# Designing a nanobody against an archaeal RidA protein

An arginine stands out in this loop-rich site, paired with a glutamate of the starting nanobody and touching its phenylalanine. The target is a RidA family protein from a Candidatus Bathyarchaeota archaeon.

Target sequence: MMKEAILSKKFPKSDLPFSHGFKAGNFVFTSGQVGRNPETGELAEGIEEQTKQTLKNIEIILEEAGCSKSDIIKVTVFLPDIRDYNDMNKVYGNFFNKPHPARSCVEAKLANQKYKVEIEAIAYKNS

Starting nanobody: EVQLQASGGGLVQAGGSLRLSCAASRSLLSFVITGWYRQAPGKQRELVASINIKGKTKYPDSVKGRFAISRDNAENTVYLQMNSLKPEDTAVYYCNTEEFPARDFWGQGTQVTVSS

The two are predicted to dock like this:
């Protein structure tokens, strides 16, 4: 099984010890993403805009690996405040076509209180 | 780990100028937002200037036109030029950097005191 780090030039350079994603055979794993615009560094305002930007950042990683959102099979959503579940889910639902990926959604504190959502994804593409 | 060293504070008379410096222990190119905040006694910490990865700056109305943020990527240093200082600018000034995707770093503060 071949392994390959996925590093997108659309993301800023970073000294942090992780890749944007990793490909292993037909699977692609993304790092956790938050609602920060990679071109400007600006954090989106509120749960809906942060969810939208987070999912867009996941798409950027997948496109670098030759995948699209339709290849996503598993998503994990972390919410620091579970009261945001319905607002997050509205944006999430508009992003995916049926059938939807398998999903876990859990409440967890994130690396900074200003982040209202973090999402990671696993994609599979039989090429 | 990032260390931020703020300097350049001091006592200045109203109408005067100061330039604050914040030296980073790593390349500023690894940070997507860099900024200066201030906190006067008994008040909340407030943003006074920020500069994003594209060089776009933001200032609150209270300092707009008087303060200017800039950065020197070769020296890993961000600056705050403060002109036309007023007694209400008296505060501890802190520099801050934000690293994509999710991490913030804060410097120790430097005291600015503006006498009337």
């Amino acid at each position: 099984m071949m392994k390959e780090a996925i590093l997108s030039k659309k993301f800023p350079k970073s000294d942090l010890p992780f890749s944007h994603g990793f490909k292993a055979g037909n699977f692609v794993f993304t790092s956790g993403q938050v609602g920060r615009n990679p071109e400007t560094g600006e954090l989106a305002e509120g749960i809906e805009e942060q969810t939208k930007q987070t999912l867009k950042n996941i798409e950027i990683i997948l496109e670098e690996a030759g995948c699209s959102k339709s290849d996503i099979i598993k998503v994990t959503v972390f919410l620091p405040d579970i009261r945001d579940y319905n607002d997050m889910n509205k944006v999430y639902g508009n992003f995916f076509n049926k059938p939807h990926p398998a999903r876990s959604c859990v409440e967890a504190k994130l690396a900074n209180q200003k982040y209202k959502v973090e999402i990671e994804a696993i994609a599979y593409k039989n090429s | 780990e990032v260390q931020l060293q703020a300097s350049g504070g001091g006592l200045v008379q109203a109408g005067g100028s100061l330039r604050l410096s914040c030296a980073a222990s790593r390349s500023l190119l690894s940070f997507v937002i860099t900024g200066w905040y201030r906190q006067a006694p008994g008040k909340q910490r407030e943003l006074v200037a920020s500069i994003n990865i594209k060089g776009k700056t933001k200032y609150p109305d209270s300092v707009k036109g008087r303060f200017a943020i800039s950065r020197d990527n070769a020296e890993n240093t961000v600056y705050l030029q403060m002109n036309s200082l007023k007694p209400e600018d008296t505060a501890v000034y802190y520099c801050n950097t934000e690293e994509f995707p999710a991490r913030d770093f804060w410097g120790q503060g430097t005291q600015v005191t503006v006498s009337s």

All structures here are computed, and each effect reflects a model's rating of the predicted interface rather than a measurement. Numbering runs sequentially along each chain, not by an antibody scheme. Every substitution is made in the binder's running best, initially the starting design.

1. The first variant combines K54R, F100Y and R103K. Lys54 touches target Glu39, Phe100 lies against target Phe11, Pro12, Arg36 and Pro38, and Arg103 grazes the target. The predicted hit is comparable to the running best, which stays. Arg54 forms a salt bridge with Glu39, Tyr100 trades Pro38 for a hydrogen bond to target Asn57, and Lys103 makes no lasting contact. Gains and losses may cancel.

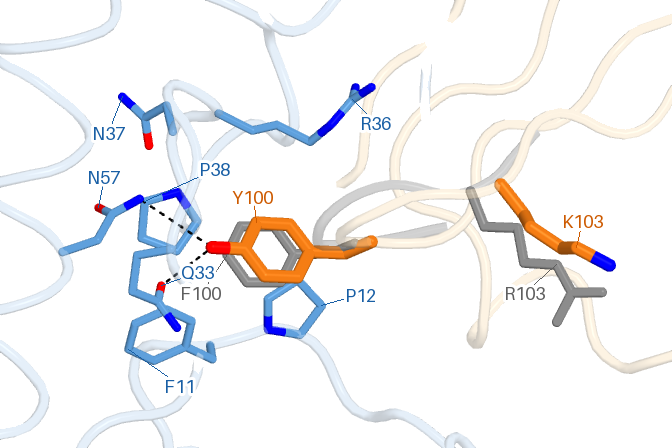
F100Y and R103K near target Phe11, Arg36 and Asn57, with old side chains gray, new ones orange and target residues blue. Dashes in these pictures mark polar contacts in a single prediction; a bond that most other predictions lack is treated as absent in the text.

2. A102G removes a CDR3 methyl group. Ala102 rests against target Tyr115 and hydrogen-bonds to it through the backbone. This variant is expected to far surpass the running best in binding, and replaces it. Gly102 keeps the bond, while binder Ile53 gains a backbone-to-backbone bond with target Thr40. Glycine's small size or backbone freedom may let the binder seat better.

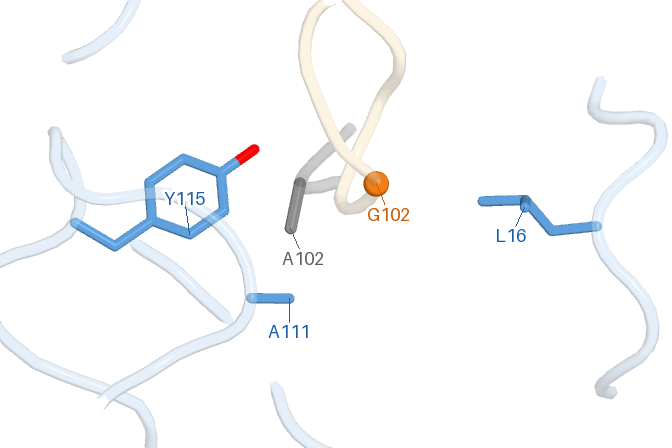
A102G beside target Leu16, Ala111 and Tyr115.

3. S30L replaces a CDR1 serine that hydrogen-bonds to target Asp15. The complex is predicted to form about as readily, so the running best stays. Leu30 lies against target Ser14 and Asp15, perhaps compensating for the lost bond, while binder Glu99 sits near the like-charged Asp15.

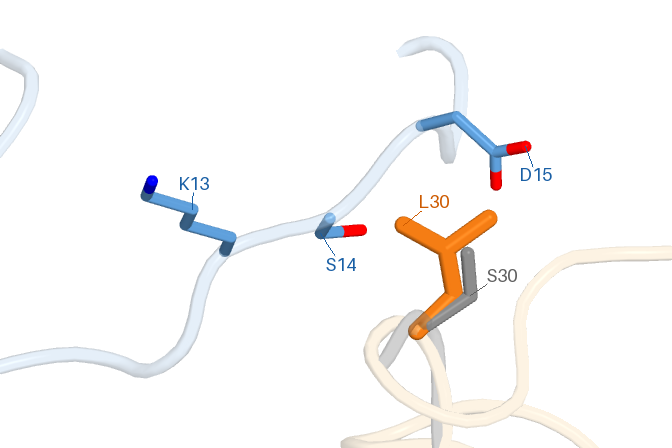
S30L beside target Lys13, Ser14 and Asp15.

4. G102R and R103P change the glycine bonded to target Tyr115 and an arginine that brushes target Ala111 and Asn112. The prediction places this variant far below the running best. The Tyr115 bond disappears, and binder Val32 and Phe100 lose contacts too. Arginine's bulk or proline's rigidity could displace the loop.

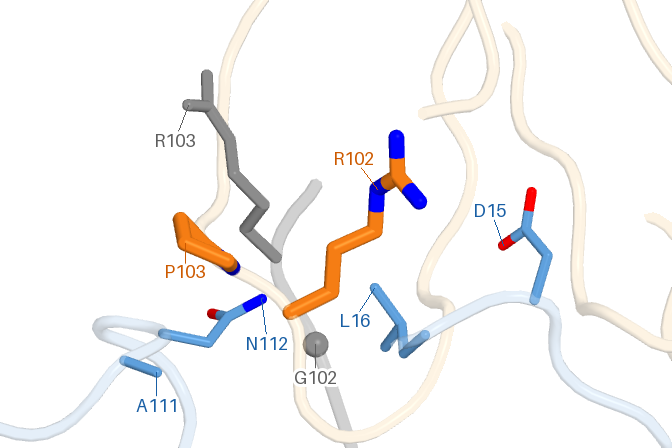
G102R and R103P near target Leu16, Ala111 and Asn112.

5. Next come V32M, F100S and P101G. Val32 touches target Pro12, Arg36 and Gly41, Phe100 covers the patch around target Phe11, and Pro101 meets target Phe18, Val34 and Tyr115. The result is a large predicted affinity loss. The model cannot place the binder reliably. Stripping both rings from CDR3 is a plausible cause, though Met32 may contribute.

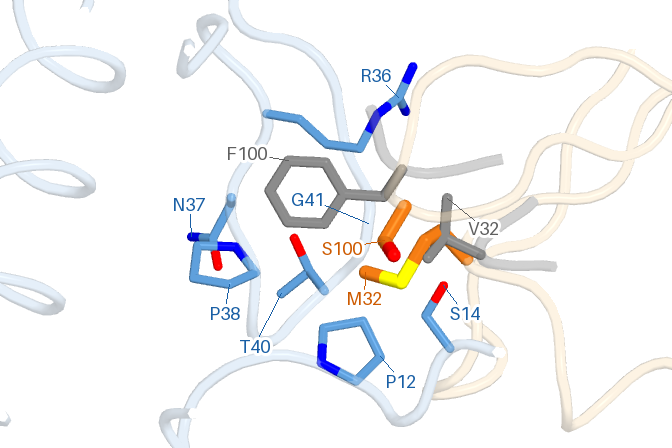
F100S and V32M near target Pro12, Arg36 and Pro38.

6. This variant carries L29G, I53L and G102N. Leu29 skims target Lys13, Ile53 in CDR2 contacts target Pro12 and Thr40, and Gly102 bonds to target Tyr115. It is predicted to be a much weaker hit than the running best. Gly29 makes no stable contact, and Leu53 loses Pro12. Asn102 keeps its bond and touches target Val34, but binder Pro101 loses its own Tyr115 bond, suggesting a shifted loop.

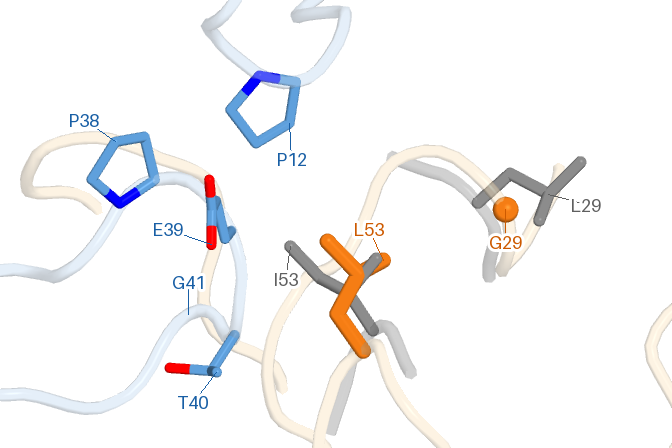
I53L and L29G, with target Pro12, Thr40 and Gly41.

7. I53N, G102A and D104V alter the isoleucine against target Pro12 and Thr40, the glycine at target Tyr115, and an aspartate that hydrogen-bonds to target Asn112 and pairs with target Lys114. Binding is expected to fall far short of the running best. No dependable docking emerges. Restoring alanine undoes an earlier gain, but the other substitutions may share responsibility.

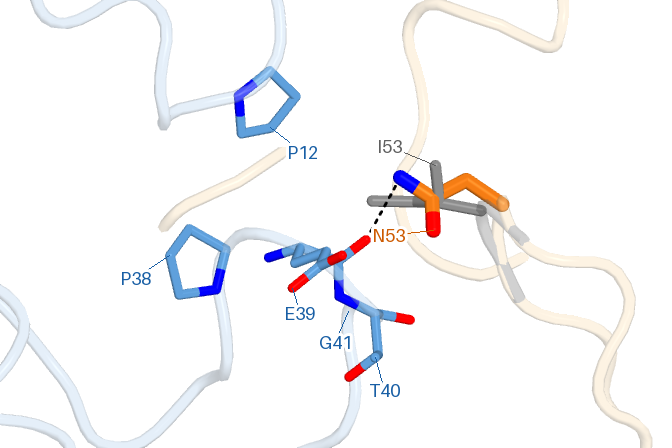
I53N beside target Pro12, Pro38 and Thr40.

8. S30T and K58I change the serine bonded to target Asp15 and a CDR2 lysine paired with target Glu42. The complex is predicted to form less readily. Thr30 only brushes Asp15, and Ile58 has no lasting partner. A new salt bridge from binder Lys54 to target Glu39 apparently cannot cover the losses.

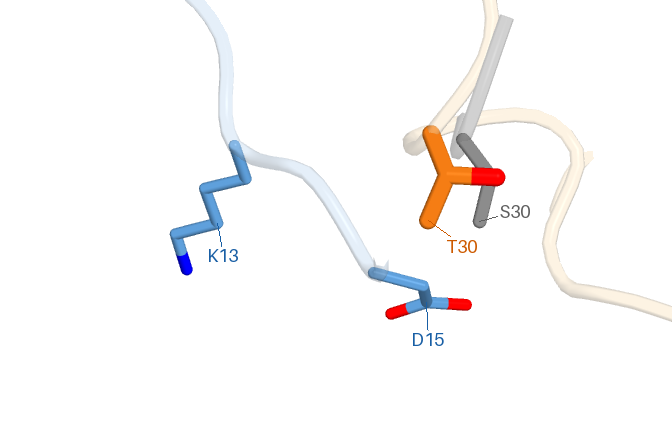
S30T beside target Lys13 and Asp15.

9. I53L now appears alone, at the residue contacting target Pro12 and Thr40. The model puts it level with the running best, which stays. Leu53 preserves those contacts and the backbone bond, so either branched hydrophobe seems to fit. Variant 6's loss therefore probably involves L29G or G102N.

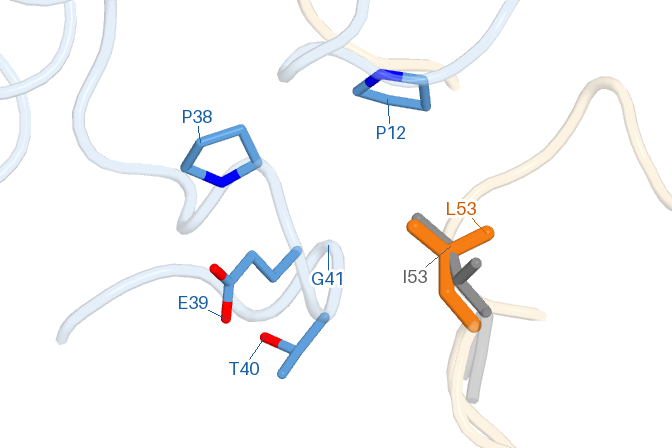
I53L beside target Pro12, Thr40 and Gly41.

10. S30N and I33L both fall in CDR1, where Ser30 bonds to target Asp15 and Ile33 rests against target Gly41 and Glu42. Predicted affinity drops. Asn30 retains the bond, but Leu33 makes only glancing contact, and binder Ile53 loses target Thr40. Isoleucine's branching near the backbone may suit this spot better.

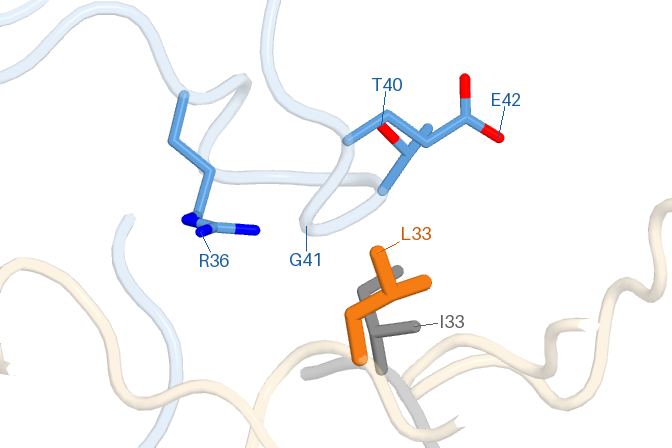
I33L near target Arg36, Gly41 and Glu42.

11. I33L returns with F100L. Ile33 meets target Gly41 and Glu42, and Phe100 spans target Phe11, Pro12, Val34, Arg36 and Pro38. This binder is a far weaker predicted hit. Leu33 loses steady contact, and Leu100 misses Pro12 and Val34. A flat ring probably covers this patch better, although neither substitution is isolated.

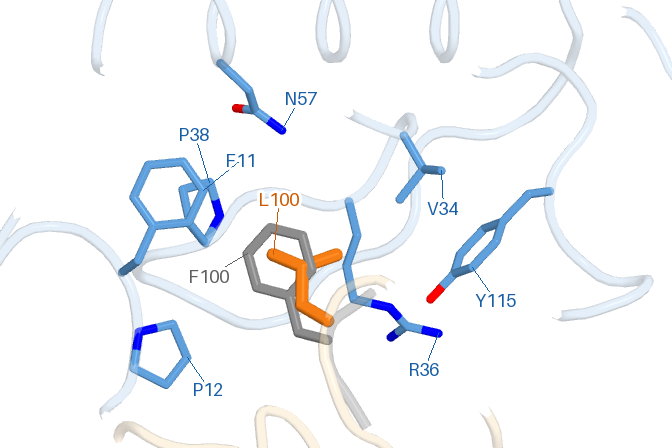
F100L among target Phe11, Pro12, Val34 and Arg36.

12. G102Y puts a ring on the glycine bonded to target Tyr115. The variant is expected to bind less well than the running best. Tyr102 reaches target Phe18, Ala111, Asn112 and Glu118, yet the Tyr115 bond goes, as does binder Ile53's backbone bond. The new contacts seem to come at the cost of overall seating.

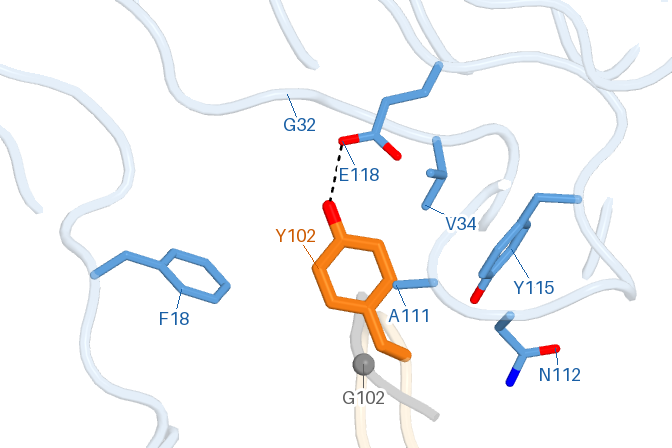
G102Y near target Phe18, Tyr115 and Glu118.

13. S30L, E99Q and R103P arrive together. Ser30 bonds to target Asp15, Glu99 touches target Leu16, and Arg103 grazes target Ala111 and Asn112. The complex is predicted to form more readily, making this the running best. Leu30 touches Asp15, Pro103 stays peripheral, Gln99 makes backbone hydrogen bonds with target Arg36 and Tyr115, and binder Gly102 adds one with Asn112. Removing negative charge near Asp15 may help. S30L alone makes little difference, but the credit cannot be assigned.

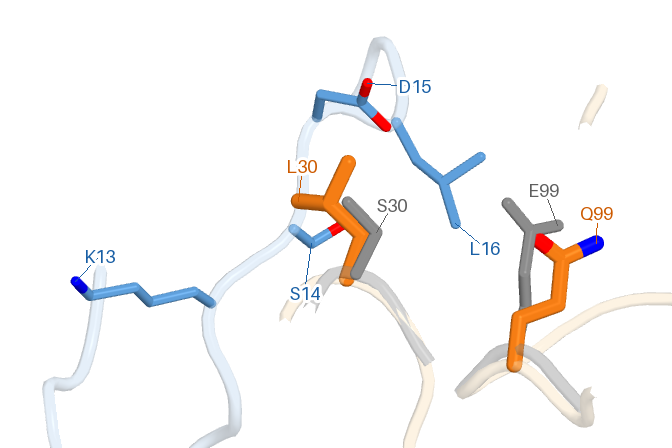
E99Q and S30L near target Ser14, Asp15 and Leu16.

14. K56E and P101Y replace a CDR2 lysine with no steady partner and the proline against target Phe18 and Tyr115. The prediction ranks this variant above the running best, so both carry forward. Glu56 only skims target Thr40. Tyr101 nestles against target Leu16 and Phe18 and hydrogen-bonds to target Gln33, making it the likelier, though unproven, contributor.

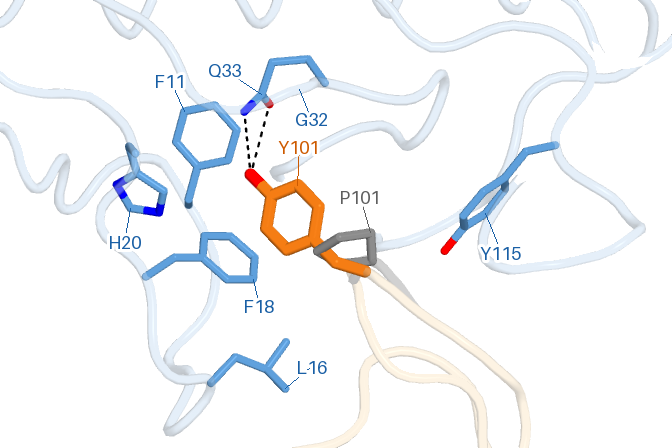
P101Y among target Leu16, Phe18 and Gln33.

15. K58H and Y101W change the lysine paired with target Glu42 and the tyrosine at target Leu16, Phe18 and Gln33. Predicted affinity is about equal, and the running best stays. His58 loses the salt bridge, while Trp101 keeps tyrosine's partners and adds target Phe11, Ser14 and His20. The larger ring may offset the lost charge pair.

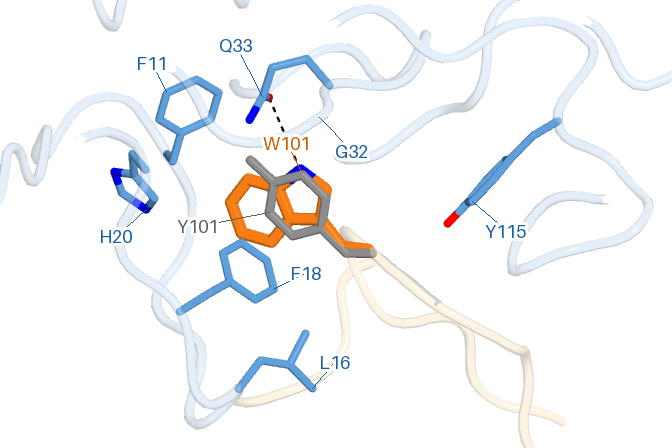
Y101W among target Phe11, Phe18, His20 and Gln33.

16. D104V replaces the aspartate that engages target Asn112 and Lys114. It gives a weaker predicted hit than the running best. Val104 merely brushes Asn112. A hydrocarbon side chain can supply neither the hydrogen bond nor the salt bridge, which likely explains the loss.

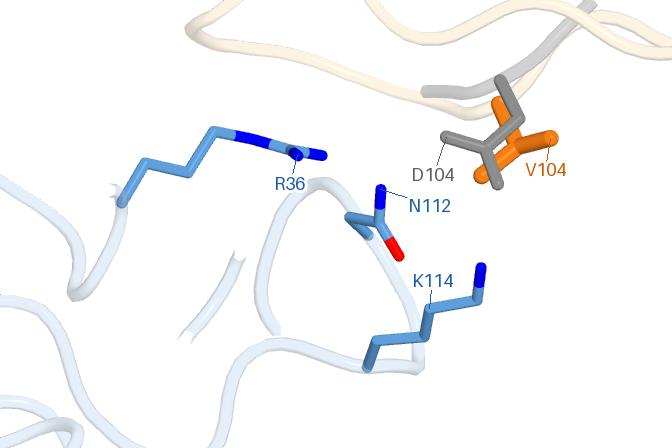
D104V near target Arg36, Asn112 and Lys114.

17. L30S and G102A restore starting residues where Leu30 touches target Ser14 and Asp15 and Gly102 bonds to target Asn112 and Tyr115. Binding is expected to fall short of the running best. Ser30 only grazes Asp15, while Ala102 keeps the bonds and touches target Leu16. These contacts explain little, but the result agrees with the earlier preference for glycine.

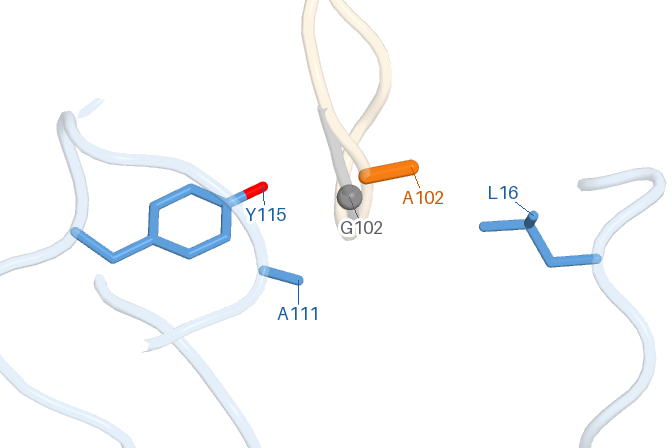
G102A beside target Leu16, Ala111 and Tyr115.

The best design overall is variant 14, carrying S30L, K56E, E99Q, P101Y, A102G and R103P. It has a confidently modelled interface and is predicted to bind far better than the start.

Final sequence: EVQLQASGGGLVQAGGSLRLSCAASRSLLLFVITGWYRQAPGKQRELVASINIKGETKYPDSVKGRFAISRDNAENTVYLQMNSLKPEDTAVYYCNTEQFYGPDFWGQGTQVTVSS

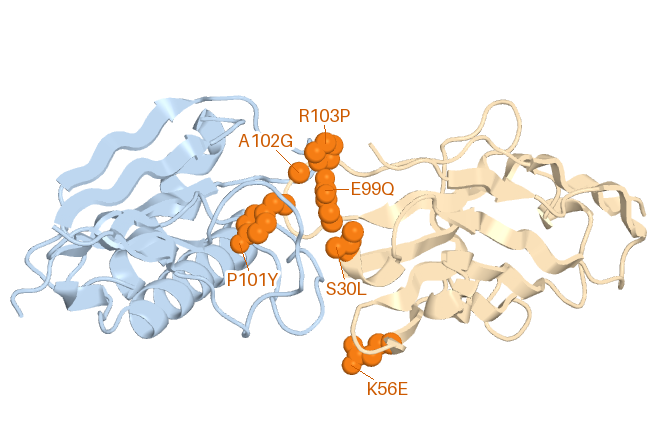
The final complex, with the target pale blue, the binder pale orange and side chains that differ from the start as orange spheres.

For this target, the predictions favor a CDR3 with an aromatic ring at binder position 100, against target Phe11, Pro12 and Arg36, and tyrosine or tryptophan at 101, against target Leu16, Phe18 and Gln33. Glycine at 102 is the clearest preference, and Asp104 suits target Asn112 and Lys114. Neutral glutamine at 99 is plausible but never tested alone, and Glu98 pairs with target Arg36 and Lys114 but is never varied.

Outside CDR3, the favored designs keep Ile33 against target Gly41 and Glu42, isoleucine or leucine at 53 against target Pro12 and Thr40, and lysines at 54 and 58 facing target Glu39 and Glu42. Position 30 accepts serine or leucine. The predictions argue against any tested side chain at 102 and against valine at 104. Less certainly, since these come only in combinations, they discourage leucine at 33 and a nonaromatic residue at 100.